# Nanobody design against a sigma factor 70 region 4 domain

The target was an RNA polymerase sigma factor 70 region 4 type 2 domain-containing protein from Alphaproteobacteria.

Target sequence: MLSALNEFNVRPTDTFKITGSGGVVSIHKTKKDGRVESLRVRANGSFQQATRFDPSQISIIERRELEVGMYASGLSQAEIADLLGISQATVSLDLRKAKKR

Starting nanobody, numbered sequentially along the chain: QVQLQESGGGLVQPGGSLRLSCAASGDISNFGLVGWYRQAPGHQRELVAVKFKSGYIIYTESVKGRFTISRDNARKMVYLQMNSLKPEDTAVYYCNAVRSEGDEDDDYIDYYWGQGTQVTVSS

All structures and outcomes here were computed by a structure prediction model, not measured, and real binding may differ.

1. The first candidate made the CDR3 swaps V98R and S100R. Val98 had packed on target Glu65, and Ser100 had hydrogen-bonded to it. After these swaps, the binder showed a predicted loss in affinity relative to its parent, the starting design. Arg100 formed a salt bridge with target Glu65, but the backbone bonds from binder Asp107 and Ile109 to target Lys99 disappeared. The bulky arginines may have displaced the loop.

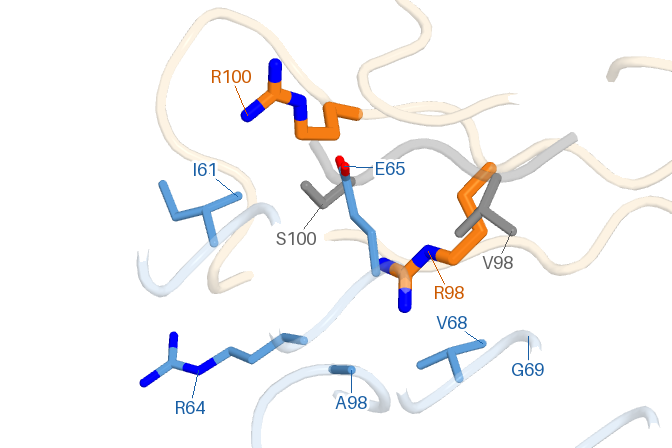
V98R and S100R near target Ile61, Arg64 and Glu65, with old side chains gray, new ones orange and target residues blue. Only one of the repeated predictions is pictured each time, with dashes for its possible hydrogen bonds; only those that persist from model to model count as bonds in the text.

2. I109V shortened a CDR3 residue that touched target Val68 and Ala98 and paired backbones with target Lys99. The complex was likely tighter than with the parent, and this candidate became the new parent. Valine kept those contacts, while binder Glu104 gained contacts with target Ile60 and Arg64. The smaller side chain perhaps let the loop settle closer.

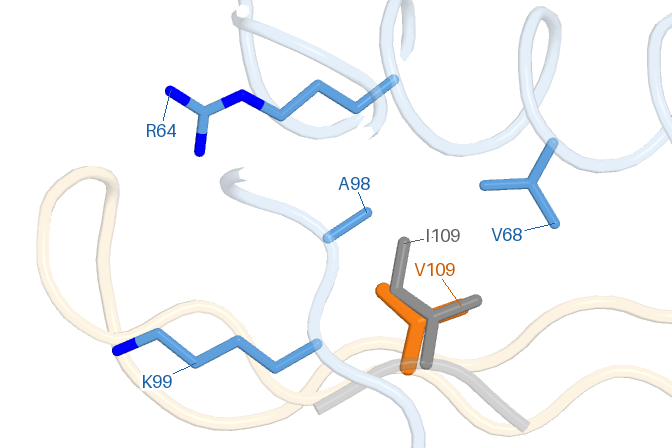
I109V beside target Val68, Ala98 and Lys99.

3. Y56H in CDR2 came with E104D in CDR3. Tyr56 had lain against target Gln57 and Ile58, and Glu104 against target Ile60, Ile61 and Arg64. What the pair did was reduce predicted binding. His56 hydrogen-bonded to the target's Gln57 backbone and Glu62 but lost the packing, and Asp104 held no lasting contact. Both replacements probably covered too little of the target's surface.

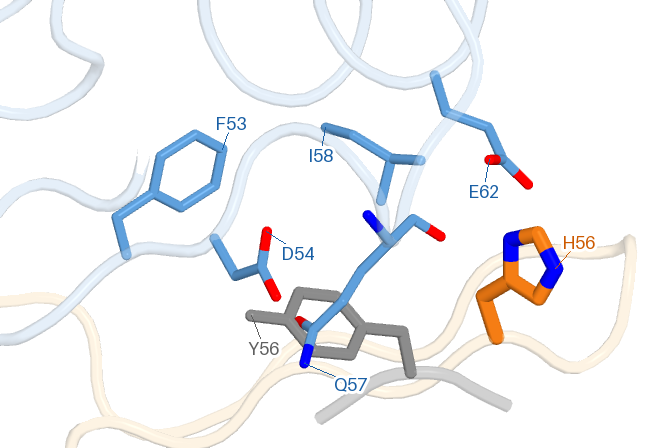
Y56H among target Asp54, Gln57, Ile58 and Glu62.

4. D107A removed a CDR3 carboxylate. Asp107 had formed a salt bridge with target Arg64, touched target Ile61 and paired backbones with target Lys99. The binder showed predicted parity in affinity with the parent, which was kept. Ala107 bonded through its backbone to both Lys97 and Lys99 of the target, possibly offsetting the lost bridge.

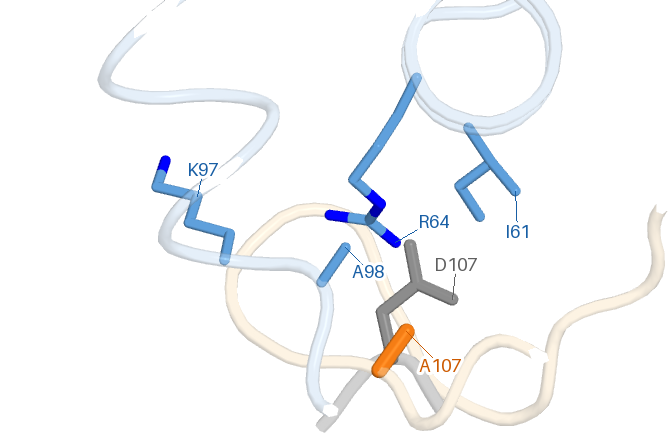
D107A near target Ile61, Arg64 and Lys97.

5. This candidate combined G32P in CDR1 with R99K and D103I in CDR3. Gly32 and Arg99 had only grazed target Glu65, and Asp103 had brushed target Ile61 and Arg64. The complex was likely looser than with the parent. Pro32 packed on target Glu65 and the other two stayed peripheral, but binder Glu104 lost its hold on target Ile60 and Arg64. A shift in CDR3 may explain the loss, though no single swap could be blamed.

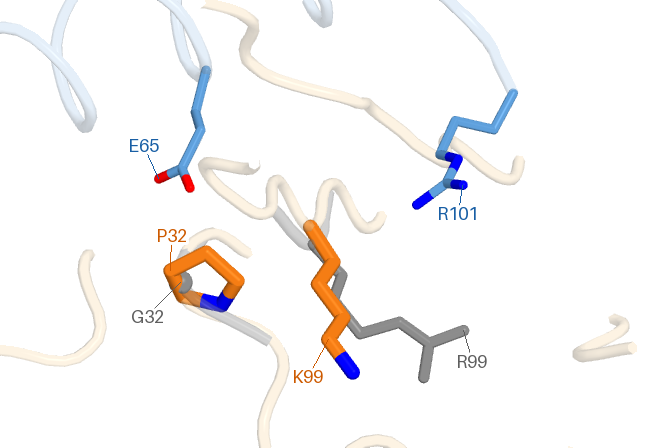
G32P and R99K with target Glu65 and Arg101.

6. V109K and Y111D introduced opposite charges into CDR3. Val109 had touched target Val68 and Ala98, and Tyr111 had rested on target Val68, Ala72 and Lys100. Together they boosted predicted binding, and both were carried forward. Lys109 stretched along target Arg64 and Glu65 and hydrogen-bonded to the target's Ile61 backbone, while Asp111 formed a salt bridge with target Lys100. Longer reach and matched charge could each have helped.

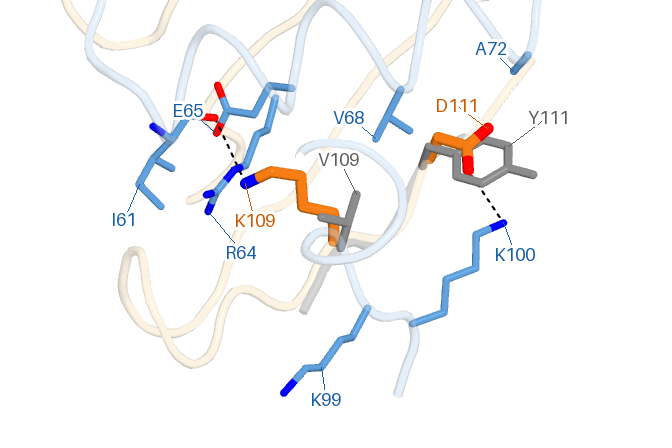
V109K and Y111D with target Arg64, Glu65, Val68 and Lys100.

7. Y56W and I58L in CDR2 were joined by V98I in CDR3. Tyr56 had packed on target Gln57 and Ile58, binder Ile58 on target Phe53, and Val98 on target Glu65. After these swaps, the binder showed a predicted gain in affinity and became the parent. Trp56 extended the packing to target Phe53 and Asp54, Leu58 made only light contact, and Ile98 stayed on target Glu65. The backbone of binder Leu33 also gained a hydrogen bond to that glutamate. The broader ring plausibly helped, but its share was not isolated.

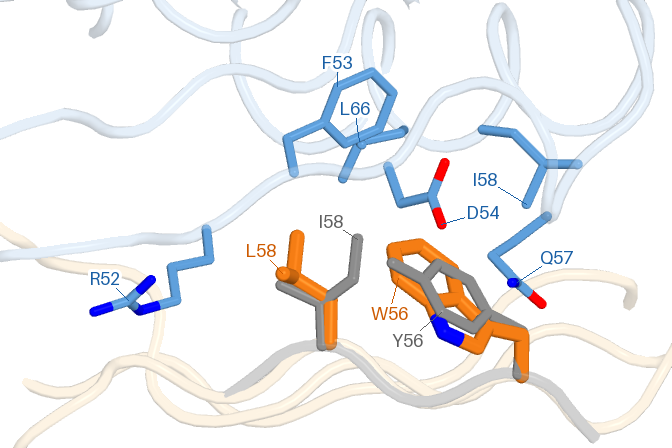
Y56W and I58L beside target Phe53, Asp54, Gln57 and Ile58.

8. E104D and Y108D placed aspartates in CDR3. Glu104 had contacted target Ile60, Ile61 and Arg64, and Tyr108 had lain against target Lys99 and Arg101. The complex was likely far looser than with the parent. No reliable binding pose emerged, so the contacts could not explain the loss, although Asp104 had already lost touch with the target in candidate 3.

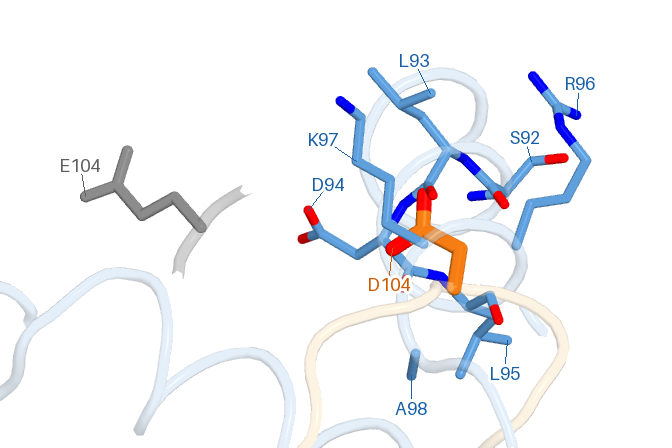
E104D, overlaid on the parent's pose, with target residues Ser92 to Ala98.

9. L33K in CDR1 came with D111I in CDR3. Leu33 had packed on target Glu65 and Leu66, and Asp111 on target Val68. What these swaps did was sharply reduce predicted binding. The model could not place the binder with confidence. A charge against target Leu66 might have been costly, but that remained a guess.

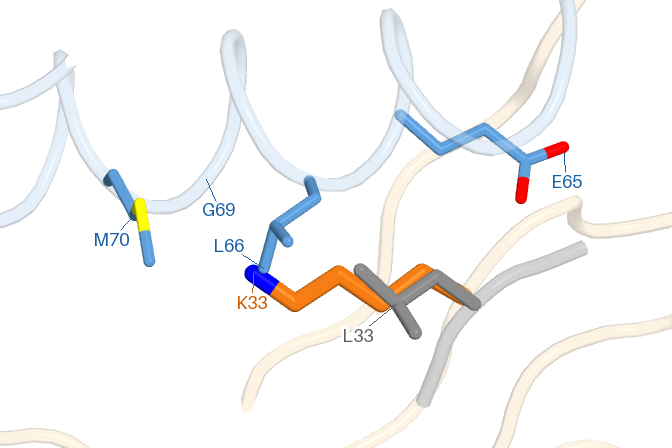
L33K, overlaid on the parent's pose, near target Glu65, Leu66 and Met70.

10. F52M and Y108R replaced two aromatic residues. Phe52 in CDR2 had covered target Ile58, Glu62 and Leu66, and Tyr108 had packed on target Lys99 and Arg101. The binder showed a predicted loss in affinity relative to the parent. On the target, Met52 retained only Glu62 and Arg108 only Arg101. Thinner hydrophobic packing and a positive charge beside basic residues were both plausible causes.

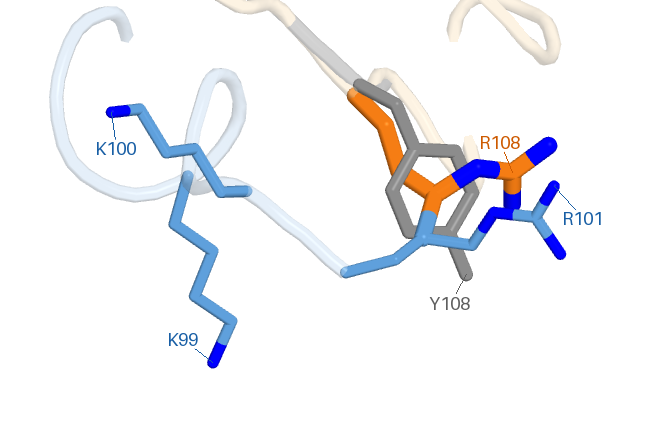
Y108R beside target Lys99, Lys100 and Arg101.

11. E101Q and D107Y neutralized two CDR3 acids. Glu101 had formed a salt bridge with target Arg101, and Asp107 with target Arg64. The complex was likely looser than with the parent. Gln101 made no persistent contact, and Tyr107 packed on target Arg64 but lost the backbone pairing with target Lys99. Since alanine had been tolerated at 107, the lost pairing or the missing Glu101 bridge seemed likelier causes than the charge at 107.

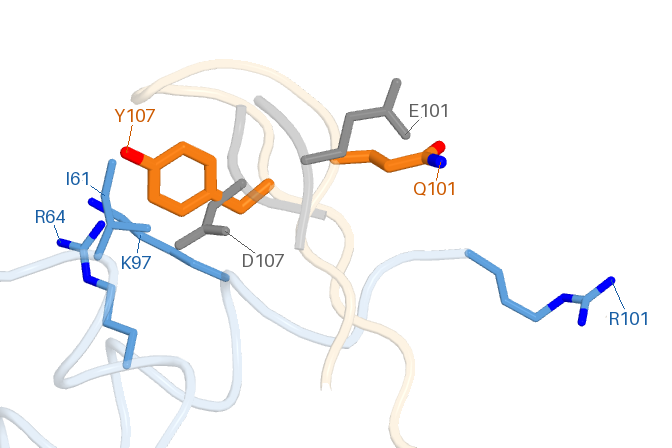
E101Q and D107Y with target Ile61, Arg64 and Arg101.

12. G32R put a long, charged side chain in CDR1, where glycine had skimmed target Glu65. This swap alone greatly reduced predicted binding. Arg32 formed a salt bridge with target Glu62, but the binder docked differently. The original pose probably had no room for arginine.

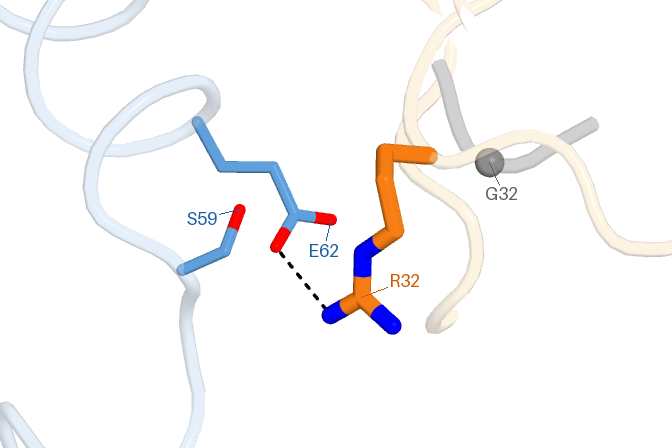
G32R near target Ser59 and Glu62, with the parent overlaid on the candidate's pose.

13. G32N and L33I altered neighboring CDR1 positions. Gly32 had been at the edge of target Glu65, while Leu33 had bonded to it through the backbone and packed on target Leu66. The binder showed a large predicted loss in affinity. Asn32 hydrogen-bonded to target Glu65 and Ile33 kept the packing, but the backbone bond vanished. Binder Ser54 also lost its bond to target Glu62, and binder Glu101 its bridge to target Arg101. Crowding in CDR1 may have shifted the other loops.

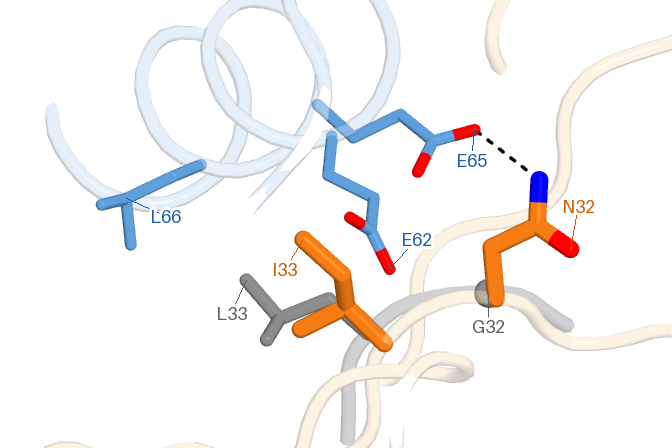
G32N and L33I against target Glu62, Glu65 and Leu66.

14. D106Q neutralized a CDR3 residue that formed a salt bridge with target Lys99. The complex was likely no different in strength from the parent's, and the swap was not kept. Gln106 had no stable target contact, suggesting that the bridge had contributed little.

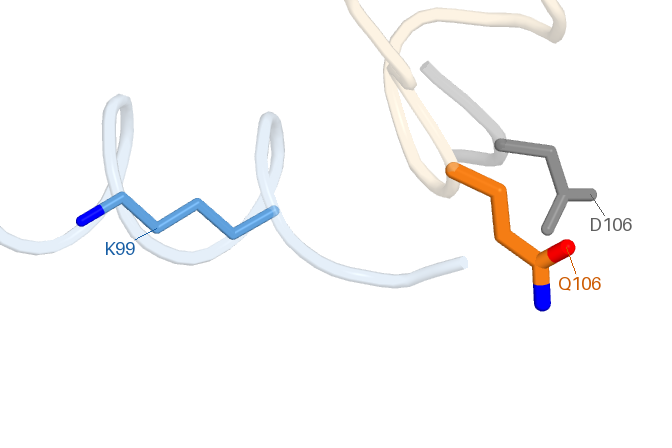
D106Q near target Lys99.

15. Y108D and D111Y exchanged a ring and an acid within CDR3. Tyr108 had packed on target Lys99 and Arg101, and Asp111 on target Val68. What the exchange did was reduce predicted binding. Tyr111 regained target Ala72, but Asp108 only brushed target Lys100, and binder Leu33 and Ser100 lost their hydrogen bonds to target Glu65. An acid at 108 apparently did not replace the ring's packing, though either swap could have caused the loss.

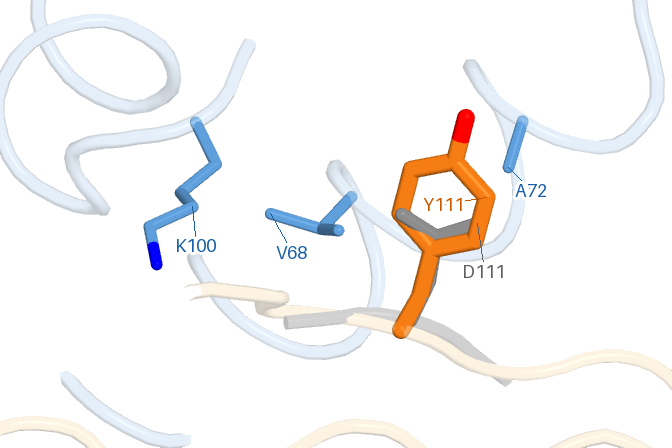
D111Y beside target Val68, Ala72 and Lys100.

16. F52E came with Y108L. Phe52 had sat on target Ile58, Glu62 and Leu66, and Tyr108 on target Lys99 and Arg101. After these swaps, the binder showed a steep predicted loss in affinity. No trustworthy pose was found, but a carboxylate would be expected to fit poorly between hydrophobic residues and next to target Glu62.

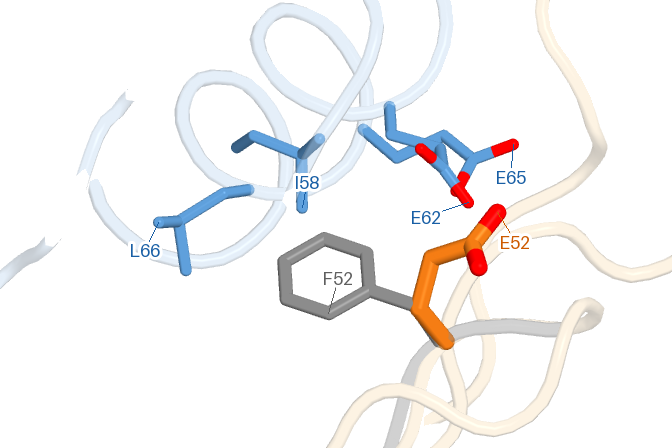
F52E, overlaid on the parent's pose, among target Ile58, Glu62 and Leu66.

17. K109W replaced the CDR3 lysine lying along target Arg64, Glu65, Val68 and Ala98. The complex was likely looser than with the parent. Trp109 touched the same residues, yet binder Glu104 came off target Ile60 and Ile61, and binder Leu33 lost its bond to target Glu65. The rigid ring may have nudged the loops aside, and it offered no positive charge to that glutamate.

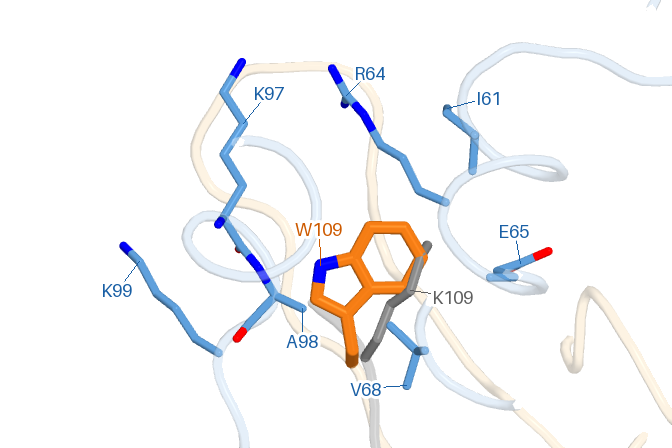
K109W among target Arg64, Glu65, Val68 and Ala98.

18. L58I and K109I restored two starting residues. Leu58 had lightly touched target Arg52, Phe53 and Leu66, and Lys109 had spanned target Arg64, Glu65, Val68 and Ala98. The pair strongly reduced predicted binding. Ile109 kept the lysine's contacts, while binder Ile58 packed on target Phe53 and binder Trp56 lost it. Backbone bonds from binder Leu33 to target Glu65 and binder Leu47 to target Gln49 also went. Positions 56 and 58 may have competed for space, and isoleucine at 109 had already trailed valine in candidate 2.

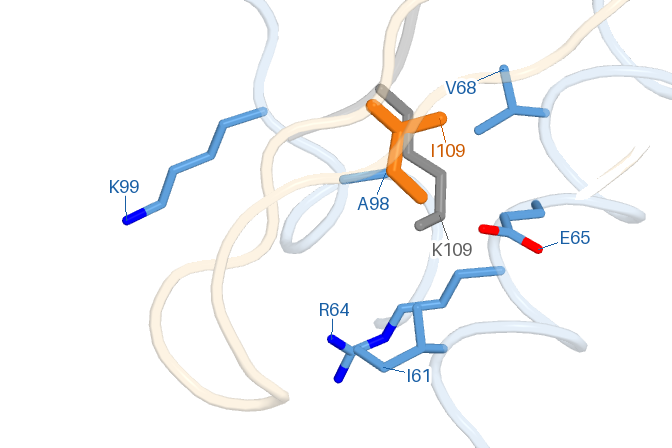
K109I among target Arg64, Glu65, Val68 and Ala98.

19. F52H came with E101W. Phe52 had packed on target Ile58, Glu62 and Leu66, and Glu101 had paired with target Arg101. The binder showed a large predicted loss in affinity relative to the parent. Its pose was too uncertain to interpret, although the swaps had removed both a hydrophobic ring and a salt-bridging acid.

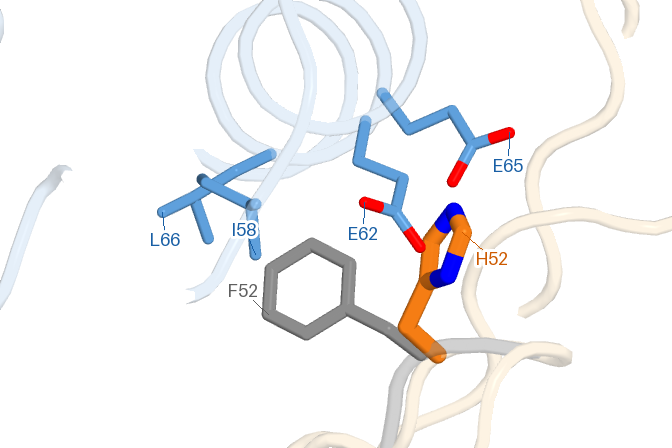
F52H, overlaid on the parent's pose, among target Ile58, Glu62 and Leu66.

The best design overall was candidate 7, which differed from the start by Y56W, I58L, V98I, I109K and Y111D. Its predicted binding was far better than the starting nanobody's, and its interface was modelled with confidence.

Final sequence: QVQLQESGGGLVQPGGSLRLSCAASGDISNFGLVGWYRQAPGHQRELVAVKFKSGWILYTESVKGRFTISRDNARKMVYLQMNSLKPEDTAVYYCNAIRSEGDEDDDYKDDYWGQGTQVTVSS

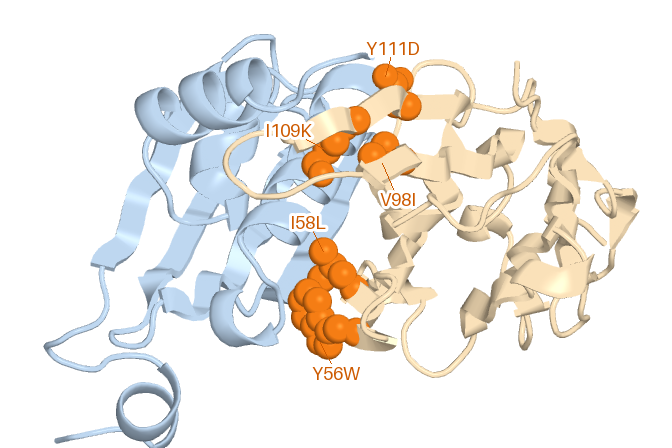
The final complex, with the target pale blue, the binder pale orange and side chains that differ from the start as orange spheres.

The predictions favored a binder that covered the target's hydrophobic patch at Phe53, Ile58 and Leu66, using Phe52 and Trp56, with Leu58 alongside and Leu33 next to a small Gly32. Target Glu65 was a hub, held by binder Ser100, Ile98, Lys109 and the Leu33 backbone. In CDR3, they favored a slender, flexible lysine at 109, backbone pairing with target Lys99, a ring at 108, and glutamates at 101 and 104 reaching target Arg101 and Arg64. Asp111 was favored in combination with Lys109, whereas the acids at 106 and 107 were individually dispensable. Framework residues, including Leu47, Glu61 and Trp113, held the target's Gln49 to Arg52 strand and its Ala72 and Ser73, but were never varied.

The predictions argued against enlarging binder position 32, putting tryptophan or isoleucine at 109, shortening Glu104, or giving up Leu33, Phe52 or Tyr108, though most of these were tested only alongside other swaps. They did not favor new salt bridges that came at the cost of the backbone pairing or the pose.